# Mutations in a minibinder designed against an antibiotic biosynthesis monooxygenase

The target is an antibiotic biosynthesis monooxygenase from Gammaproteobacteria.

Target sequence: MLGIVAVLQAQAGKGDALAAEMNKIAAEVRKEEGNHAYNVHQSLDDKDVVMIYEQYTDQAALEAHRENMKGLGGGLKDLLAGRPDVKLFQLAQ

Starting binder: SEAFSSSFDELFEDFLRRFEEAKRNGEARAFIREVRQNDDLFAIFFTAFAEYPLGRISEEQERLLDDMFDAYEEFLEEEAESQ

Modelled complex:
């Protein structure tokens, strides 16, 4: 089981719009057989900071997710302010 | 269309090749502007951030991604200054 934490920076004042767009993406990602979580969060300290927690069965599920994402992420072009911070984790058991 | 028929890996490699060519020709800023105006290109650009944690890219590809992200951030800074 793979976990991902992605932290996204919205352009000034666009945090709510970014979270809404990520929730639209989340609805599509949850249809993937290998996705177990895609949870959108806004920072309590800065509404322009959005965090996504994701879970995937394995590496193949993550690759299938990337294939799905190539058709989904275009709506973000006017919302993001910089490079996302993405970290990958293995379930510790 | 063609974007739907190509694998992500094929699109990603083509995307990096296009950026490398733009950089060689002094056109990195113009390439970033194109990416920001094209939903399909931006989707590839956004998804490329996931490649760093996976360790599946070469050192050369990693350097190109770093250069591209720097150009992207520079583009955004310049846009903010012009407002």
């Amino acid at each position: 089981m793979l976990g991902i934490v992605a932290v996204l920076q919205a352009q000034a004042g666009k945090g709510d719009a970014l979270a809404a767009e990520m929730n639209k993406i989340a609805a599509e990602v949850r249809k993937e057989e290998g996705n177990h979580a895609y949870n959108v969060h806004q920072s309590l300290d800065d509404k322009d900071v959005v965090m996504i927690y994701e879970q995937y069965t394995d590496q193949a599920a993550l690759e299938a997710h990337r294939e799905n994402m190539k058709g989904l992420g275009g709506g973000l072009k006017d919302l993001l302010a910089g490079r996302p911070d993405v970290k990958l984790f293995q379930l510790a058991q | 269309s063609e974007a739907f028929s190509s694998s992500f890996d094929e699109l990603f490699e083509d995307f990096l090749r296009r950026f490398e060519e733009a950089k060689r020709n002094g056109e990195a800023r113009a390439f970033i502007r194109e990416v920001r105006q094209n939903d399909d290109l931006f989707a590839i650009f956004f998804t490329a951030f996931a490649e760093y944690p996976l360790g599946r890219i070469s050192e050369e590809q990693e350097r190109l991604l770093d250069d591209m992200f720097d150009a992207y951030e520079e583009f955004l800074e310049e846009e903010a200054e012009s407002q």

All structures and effects described here are model predictions, and none has been checked by experiment.

## A50E

Binder A50, in helix 3, only grazes target V86. The predicted effect of A50E is neutral, and the starting design remains the current lead. The glutamate hydrogen-bonds to target H65 but lies near target E54, so charge repulsion may cancel the gain.

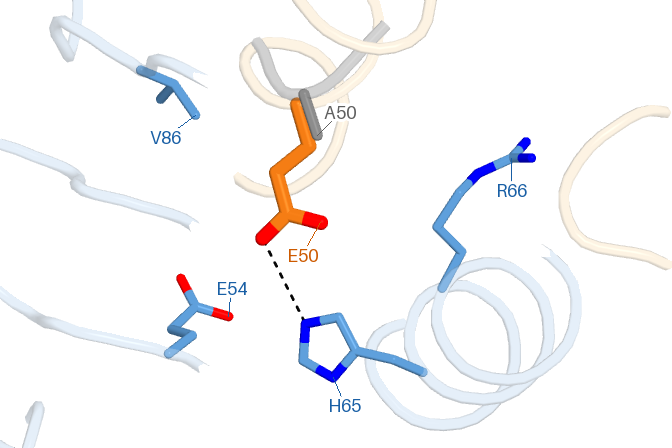
A50E with target E54, H65, R66 and V86, showing the old side chain in gray, the new one in orange and target residues in blue. In every panel, a dashed line is a polar contact in that particular model; the text counts only contacts that most of the models share.

## E73A and L76Y

In binder helix 4, E73 brushes target R83 and L76 rests against target A81. The pair is predicted to diminish binding and is dropped. Y76 reaches target Q11 and the A12 backbone, while A73 makes little contact. Binder R36, F42 and P53 each lose an interaction, which may outweigh the tyrosine's added reach.

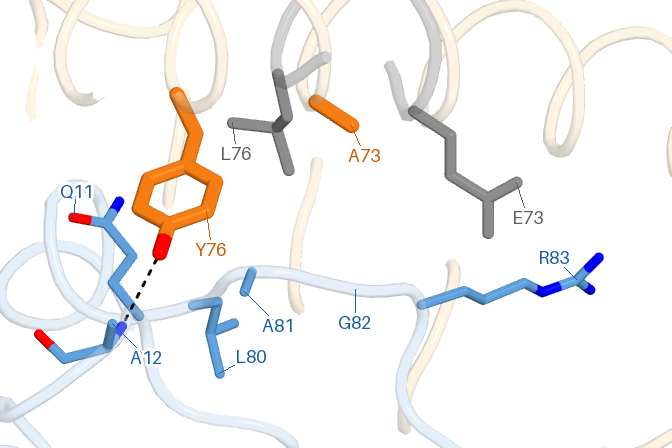
L76Y and E73A with target Q11, A12 and L80 to R83.

## P53I, D70Y and E73H

Binder P53, in helix 3, sits against target V86. In helix 4, D70 has no stable target contact and E73 grazes target R83. The predicted effect is negative, so the current lead stays. The mutant cannot be placed reliably on the target, leaving the cause unresolved.

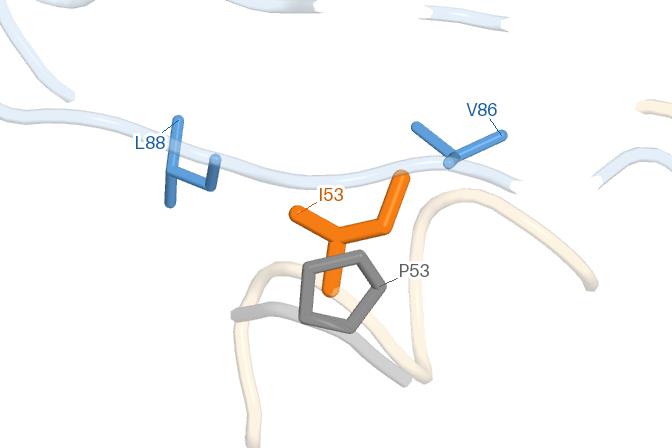
P53I with target V86 and L88.

## F4Y

F4, in the binder's N-terminal loop, makes marginal contact with target K70. Predicted binding is essentially unchanged, and F4 is retained. The tyrosine is equally peripheral, and its hydroxyl appears to find no partner.

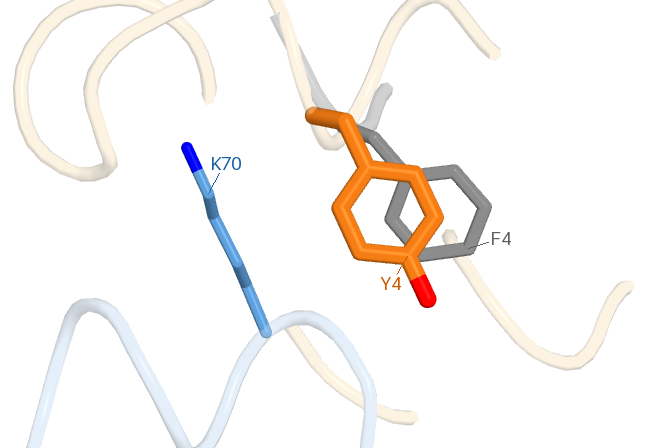
F4Y beside target K70.

## E51D and Y72F

Binder E51, in helix 3, lies against target R66, and Y72, in helix 4, skims target L80 and G82. The mutant is predicted to bind about as well as the current lead and is not kept. The shorter D51 trades target R66 for a hydrogen bond to H65, at the probable cost of approaching the like-charged E54. F72 stays at the margin.

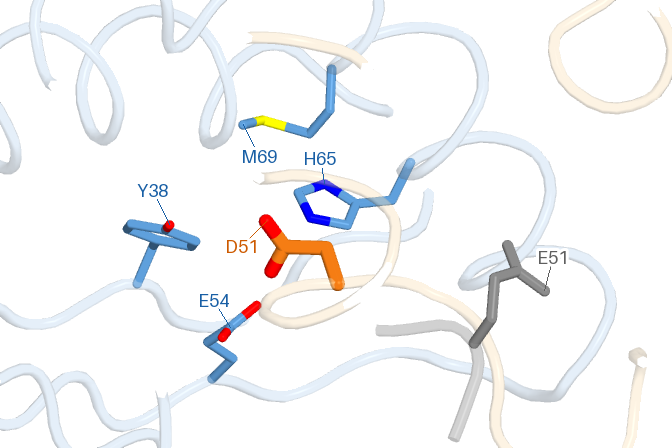
E51D with target Y38, E54, H65 and M69, with the old binder superimposed on the new pose.

## D39L and Y72T

Binder D39, in helix 3, contacts target G74 and forms a salt bridge with target K77, while Y72 lightly touches target L80 and G82. Together the mutations are predicted to diminish binding, and both are discarded. No dependable binding pose emerges, so the contacts cannot show which is responsible.

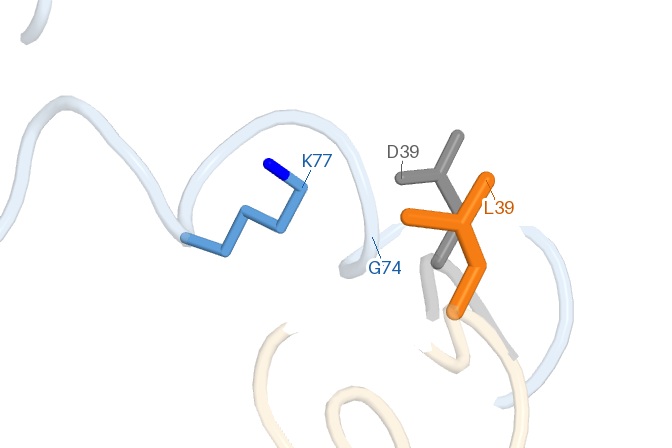
D39L with target G74 and K77.

## D39Y

Here binder D39, the partner of target G74 and K77, changes alone. The predicted effect is negligible, and the aspartate stays. Y39 lies across target G71, G74 and G75 and hydrogen-bonds to the backbone of G71 and L72. Glycines leave the backbone accessible to a flat ring, which plausibly compensates for the lost salt bridge.

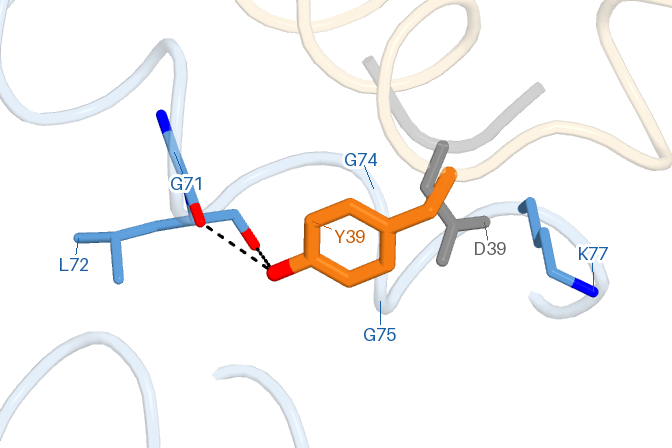
D39Y with target G71, L72, G74, G75 and K77.

## R56L

Binder R56, in the loop after helix 3, pairs with target E63 but sits near the positive target R66. No appreciable change in binding is predicted, and the current lead stands. L56 only brushes target Q59 and R66. Removing an attraction and a repulsion together may leave the balance intact.

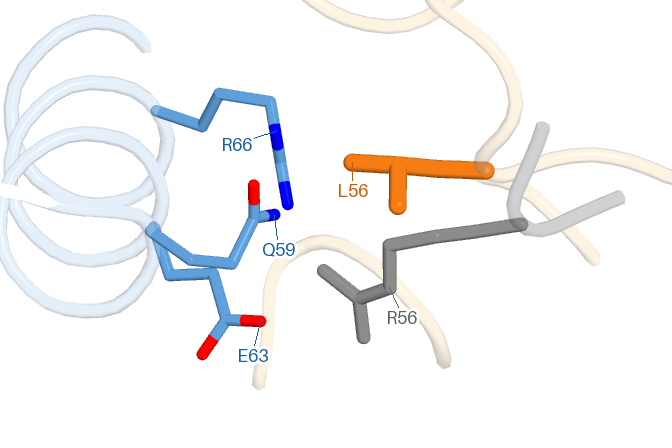
R56L with target Q59, E63 and R66.

## R56V and E73L

This mutant replaces binder R56, which bridges to target E63, and E73, which grazes target R83. Its predicted effect is neutral, so neither mutation is kept. V56 has no lasting contact, L73 meets target A81, and the pose shifts. Binder F8, D39 and F42 each lose a contact, possibly offsetting the new ones.

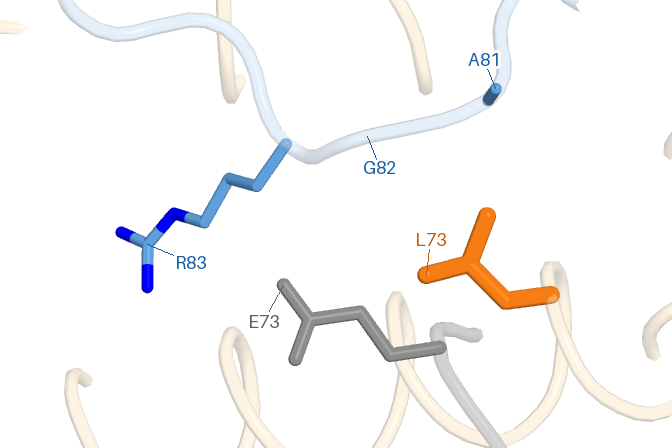
E73L with target A81, G82 and R83.

## S7D

S7, in the binder's N-terminal loop, makes faint contact with target E67 and K70. S7D leaves predicted binding about the same and is not adopted. The aspartate sits near the like-charged target E67, but this edge position seems to tolerate the repulsion.

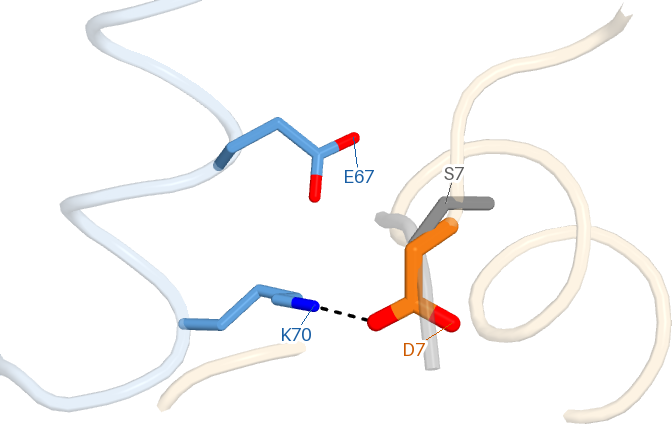
S7D with target E67 and K70.

## S6Y and D39N

Binder S6, in the same loop, hydrogen-bonds through its backbone to target K70, and D39 engages target G74 and K77. The predicted effect is again neutral, and the starting design continues as the current lead. Y6 preserves the backbone bond, which needs no particular side chain. N39 keeps the G74 contact without the salt bridge, suggesting that this charge pair is dispensable.

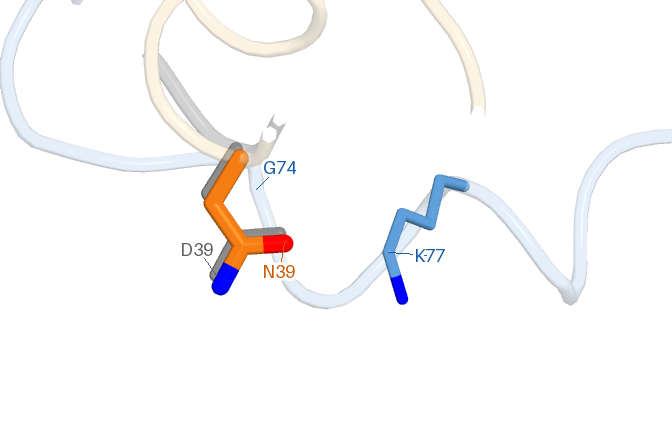
D39N with target G74 and K77.

## A3K, R29L and P53D

Binder A3, in the N-terminal loop, and R29, in helix 2, have no persistent target contacts, whereas P53 rests on target V86. The combination is predicted to boost binding and becomes the current lead.

D53 keeps the V86 contact, hydrogen-bonds to that residue's backbone and forms a salt bridge with target R83, although target D85 is close. Binder A50 and L54 now also meet target V86. Closer engagement of this strand is a plausible explanation, but K3 and L29, though still out of contact, may contribute indirectly.

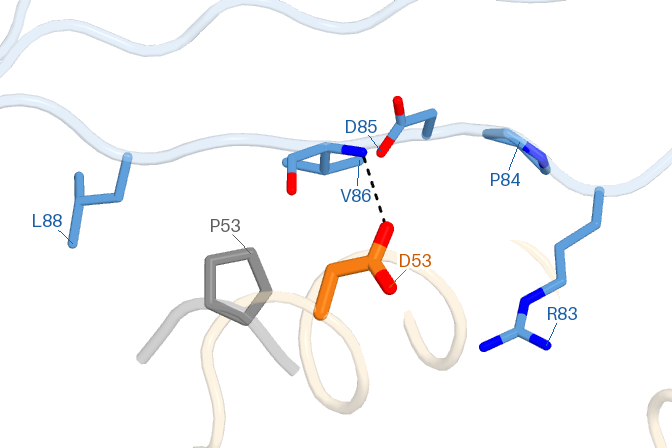
P53D with target R83 to V86 and L88.

## F8I, N38V and Y72N

Binder F8, in helix 1, contacts target R66, E67 and K70. N38, in the loop before helix 3, grazes target K77, and Y72 now lies against target G82. The predicted effect is negative, and the mutant is set aside. I8 preserves the phenylalanine's contacts, but V38 and N72 make few or none. The pose shifts and binder F46 leaves target L76, a hydrophobic loss that may explain the decline.

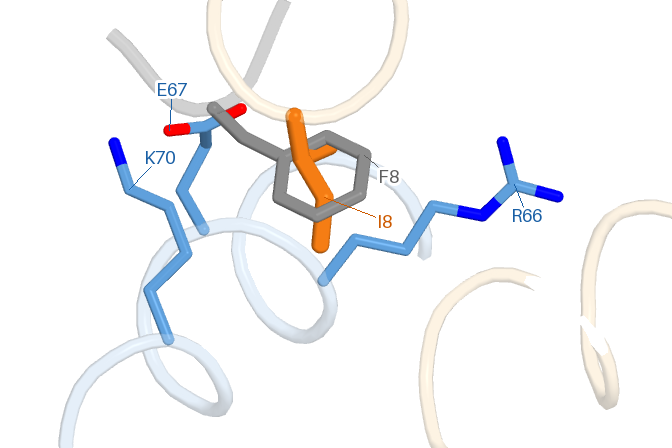
F8I with target R66, E67 and K70.

## N38G and Y72F

Binder N38 makes slight contact with target K77, and Y72 rests on target G82. This pair is predicted to diminish binding sharply and is rejected. F72 spreads over target L80, A81 and G82, but the binder shifts, separating F46 from target L76 and breaking the S6 bond to target K70. Y72F was tolerated alongside E51D, so suspicion falls on the flexible glycine, though the background also differs.

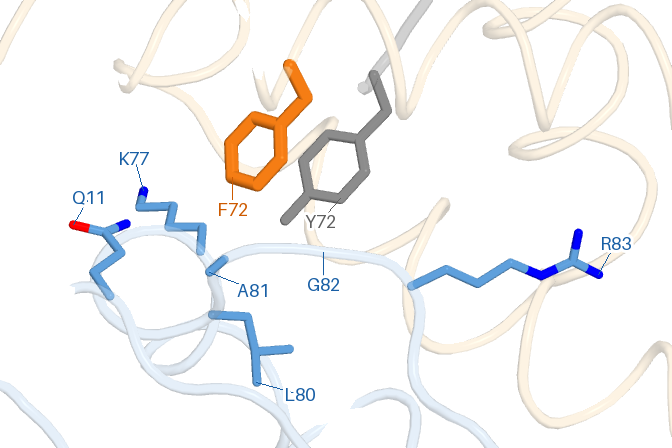
Y72F with target Q11, K77 and L80 to R83.

## F49M and A80R

Binder F49, in helix 3, lies against target R83 and P84, while A80, in helix 4, makes no steady contact. The predicted effect is positive, and both mutations enter the current lead.

M49 keeps the same partners, and R80 stays off the interface. Binder T47 gains a hydrogen bond to the target M69 backbone and L54 reaches target I4, while D53 loses its salt bridge. The flexible methionine may let helix 3 settle differently, but its role cannot be separated from that of A80R.

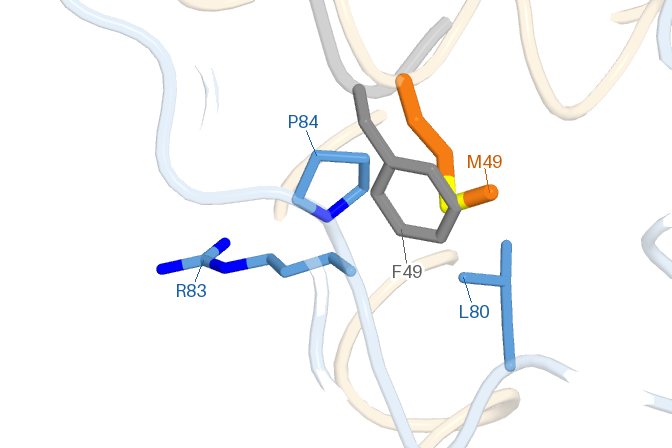
F49M with target L80, R83 and P84.

## A43H, F69L and L76M

Binder A43, in helix 3, skims the target from M69 to G74. In helix 4, F69 contacts target R83 and L76 contacts target A81. A large negative effect is predicted, and the current lead is unchanged. H43 presses against target M69 and K70, L69 retains R83, and M76 makes only glancing contacts. The pose shifts, and binder F8 and D9 lose polar bonds to target E67 and R66, respectively. The bulkier histidine may displace the binder, although it is not tested alone.

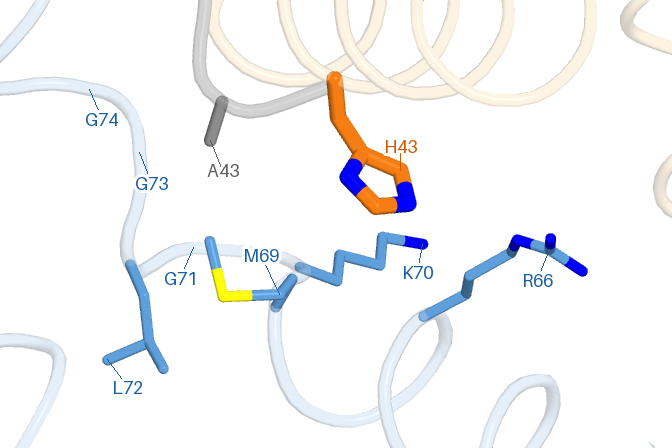
A43H with target R66 and M69 to G74.

## D53A

In the current lead, binder D53 touches target V86 but no longer pairs with target R83. D53A is predicted to boost binding and is carried forward. Alanine preserves the V86 contact, and binder R56 gains a hydrogen bond to target Q59. With its salt bridge gone, the aspartate probably pays a cost for shedding water beside a nonpolar residue, which alanine avoids.

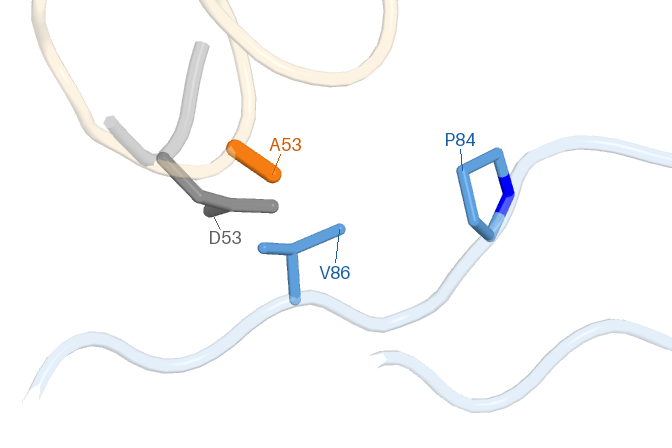
D53A with target P84 and V86.

## F42Y

Binder F42, in helix 3, nestles against target L76, K77 and L80. The predicted effect of adding a hydroxyl is negative, so phenylalanine stays. Y42 contacts target G74 in place of L80, and binder R36 loses its interactions with target K77 and D78. The polar group likely suits this leucine-lined patch poorly and disturbs the neighboring contacts.

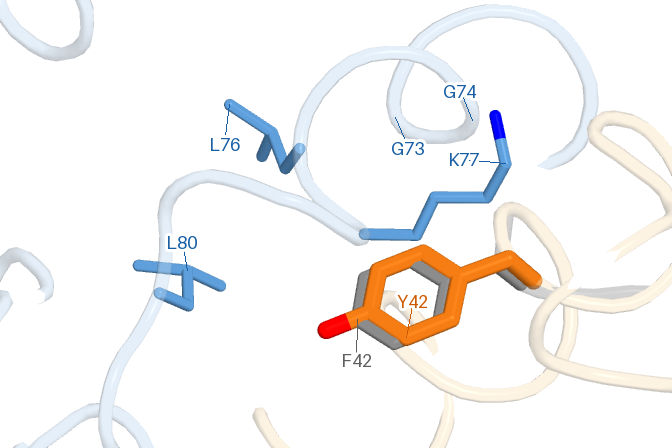
F42Y with target G73, G74, L76, K77 and L80.

## R36T, T47I and F69A

Binder R36, in helix 2, hydrogen-bonds to the target K77 backbone and forms a salt bridge with target D78. T47, in helix 3, bonds to the target M69 backbone, and F69 contacts target R83. The mutant is predicted to diminish binding and is not retained. T36 only grazes K77, I47 touches M69 without a hydrogen bond, and A69 still meets R83. The lost polar bonds are a likely cause, though the mutations' individual shares are unknown.

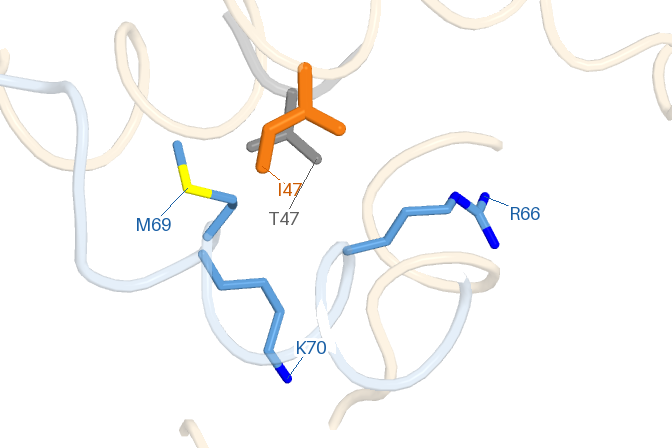
T47I with target R66, M69 and K70.

## Final design and target preferences

The best design comes from the D53A mutant and differs from the start by A3K, R29L, F49M, P53A and A80R. It is predicted to bind far better than the starting binder, with a confidently modelled interface.

Final binder: SEKFSSSFDELFEDFLRRFEEAKRNGEALAFIREVRQNDDLFAIFFTAMAEYALGRISEEQERLLDDMFDAYEEFLEEERESQ

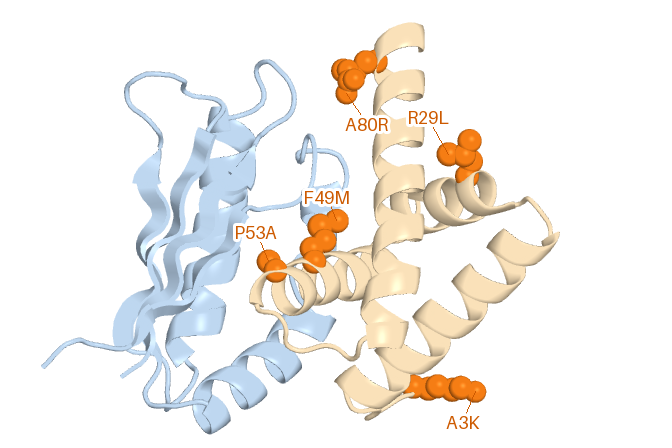
The final complex, with the target in pale blue, the binder in pale orange and side chains that differ from the start as orange spheres.

The predictions favor a nonpolar core on binder helix 3. F42 and F46 cover target L76 and L80, with F46 also reaching M69. M49 lies against target R83 and P84, and A53 and L54 meet target V86. Single mutations support phenylalanine over tyrosine at position 42 and alanine over aspartate at position 53.

Around this core, the models favor polar partners: binder R36 for target K77 and D78, a hydrogen-bonding T47 for the target M69 backbone, and acidic D9 and E51 for target R66. Binder S6 and F8 add backbone hydrogen bonds to target K70 and E67. Binder positions 4, 7, 39, 50 and 56 tolerate substitutions without predicted gain.

The predictions weigh against a polar group at binder position 42 and an unpaired charge beside target V86. More tentatively, since these mutations come in combinations, they disfavor a bulky residue at binder position 43, replacing N38 or L76, and removing the polar bonds of R36 and T47.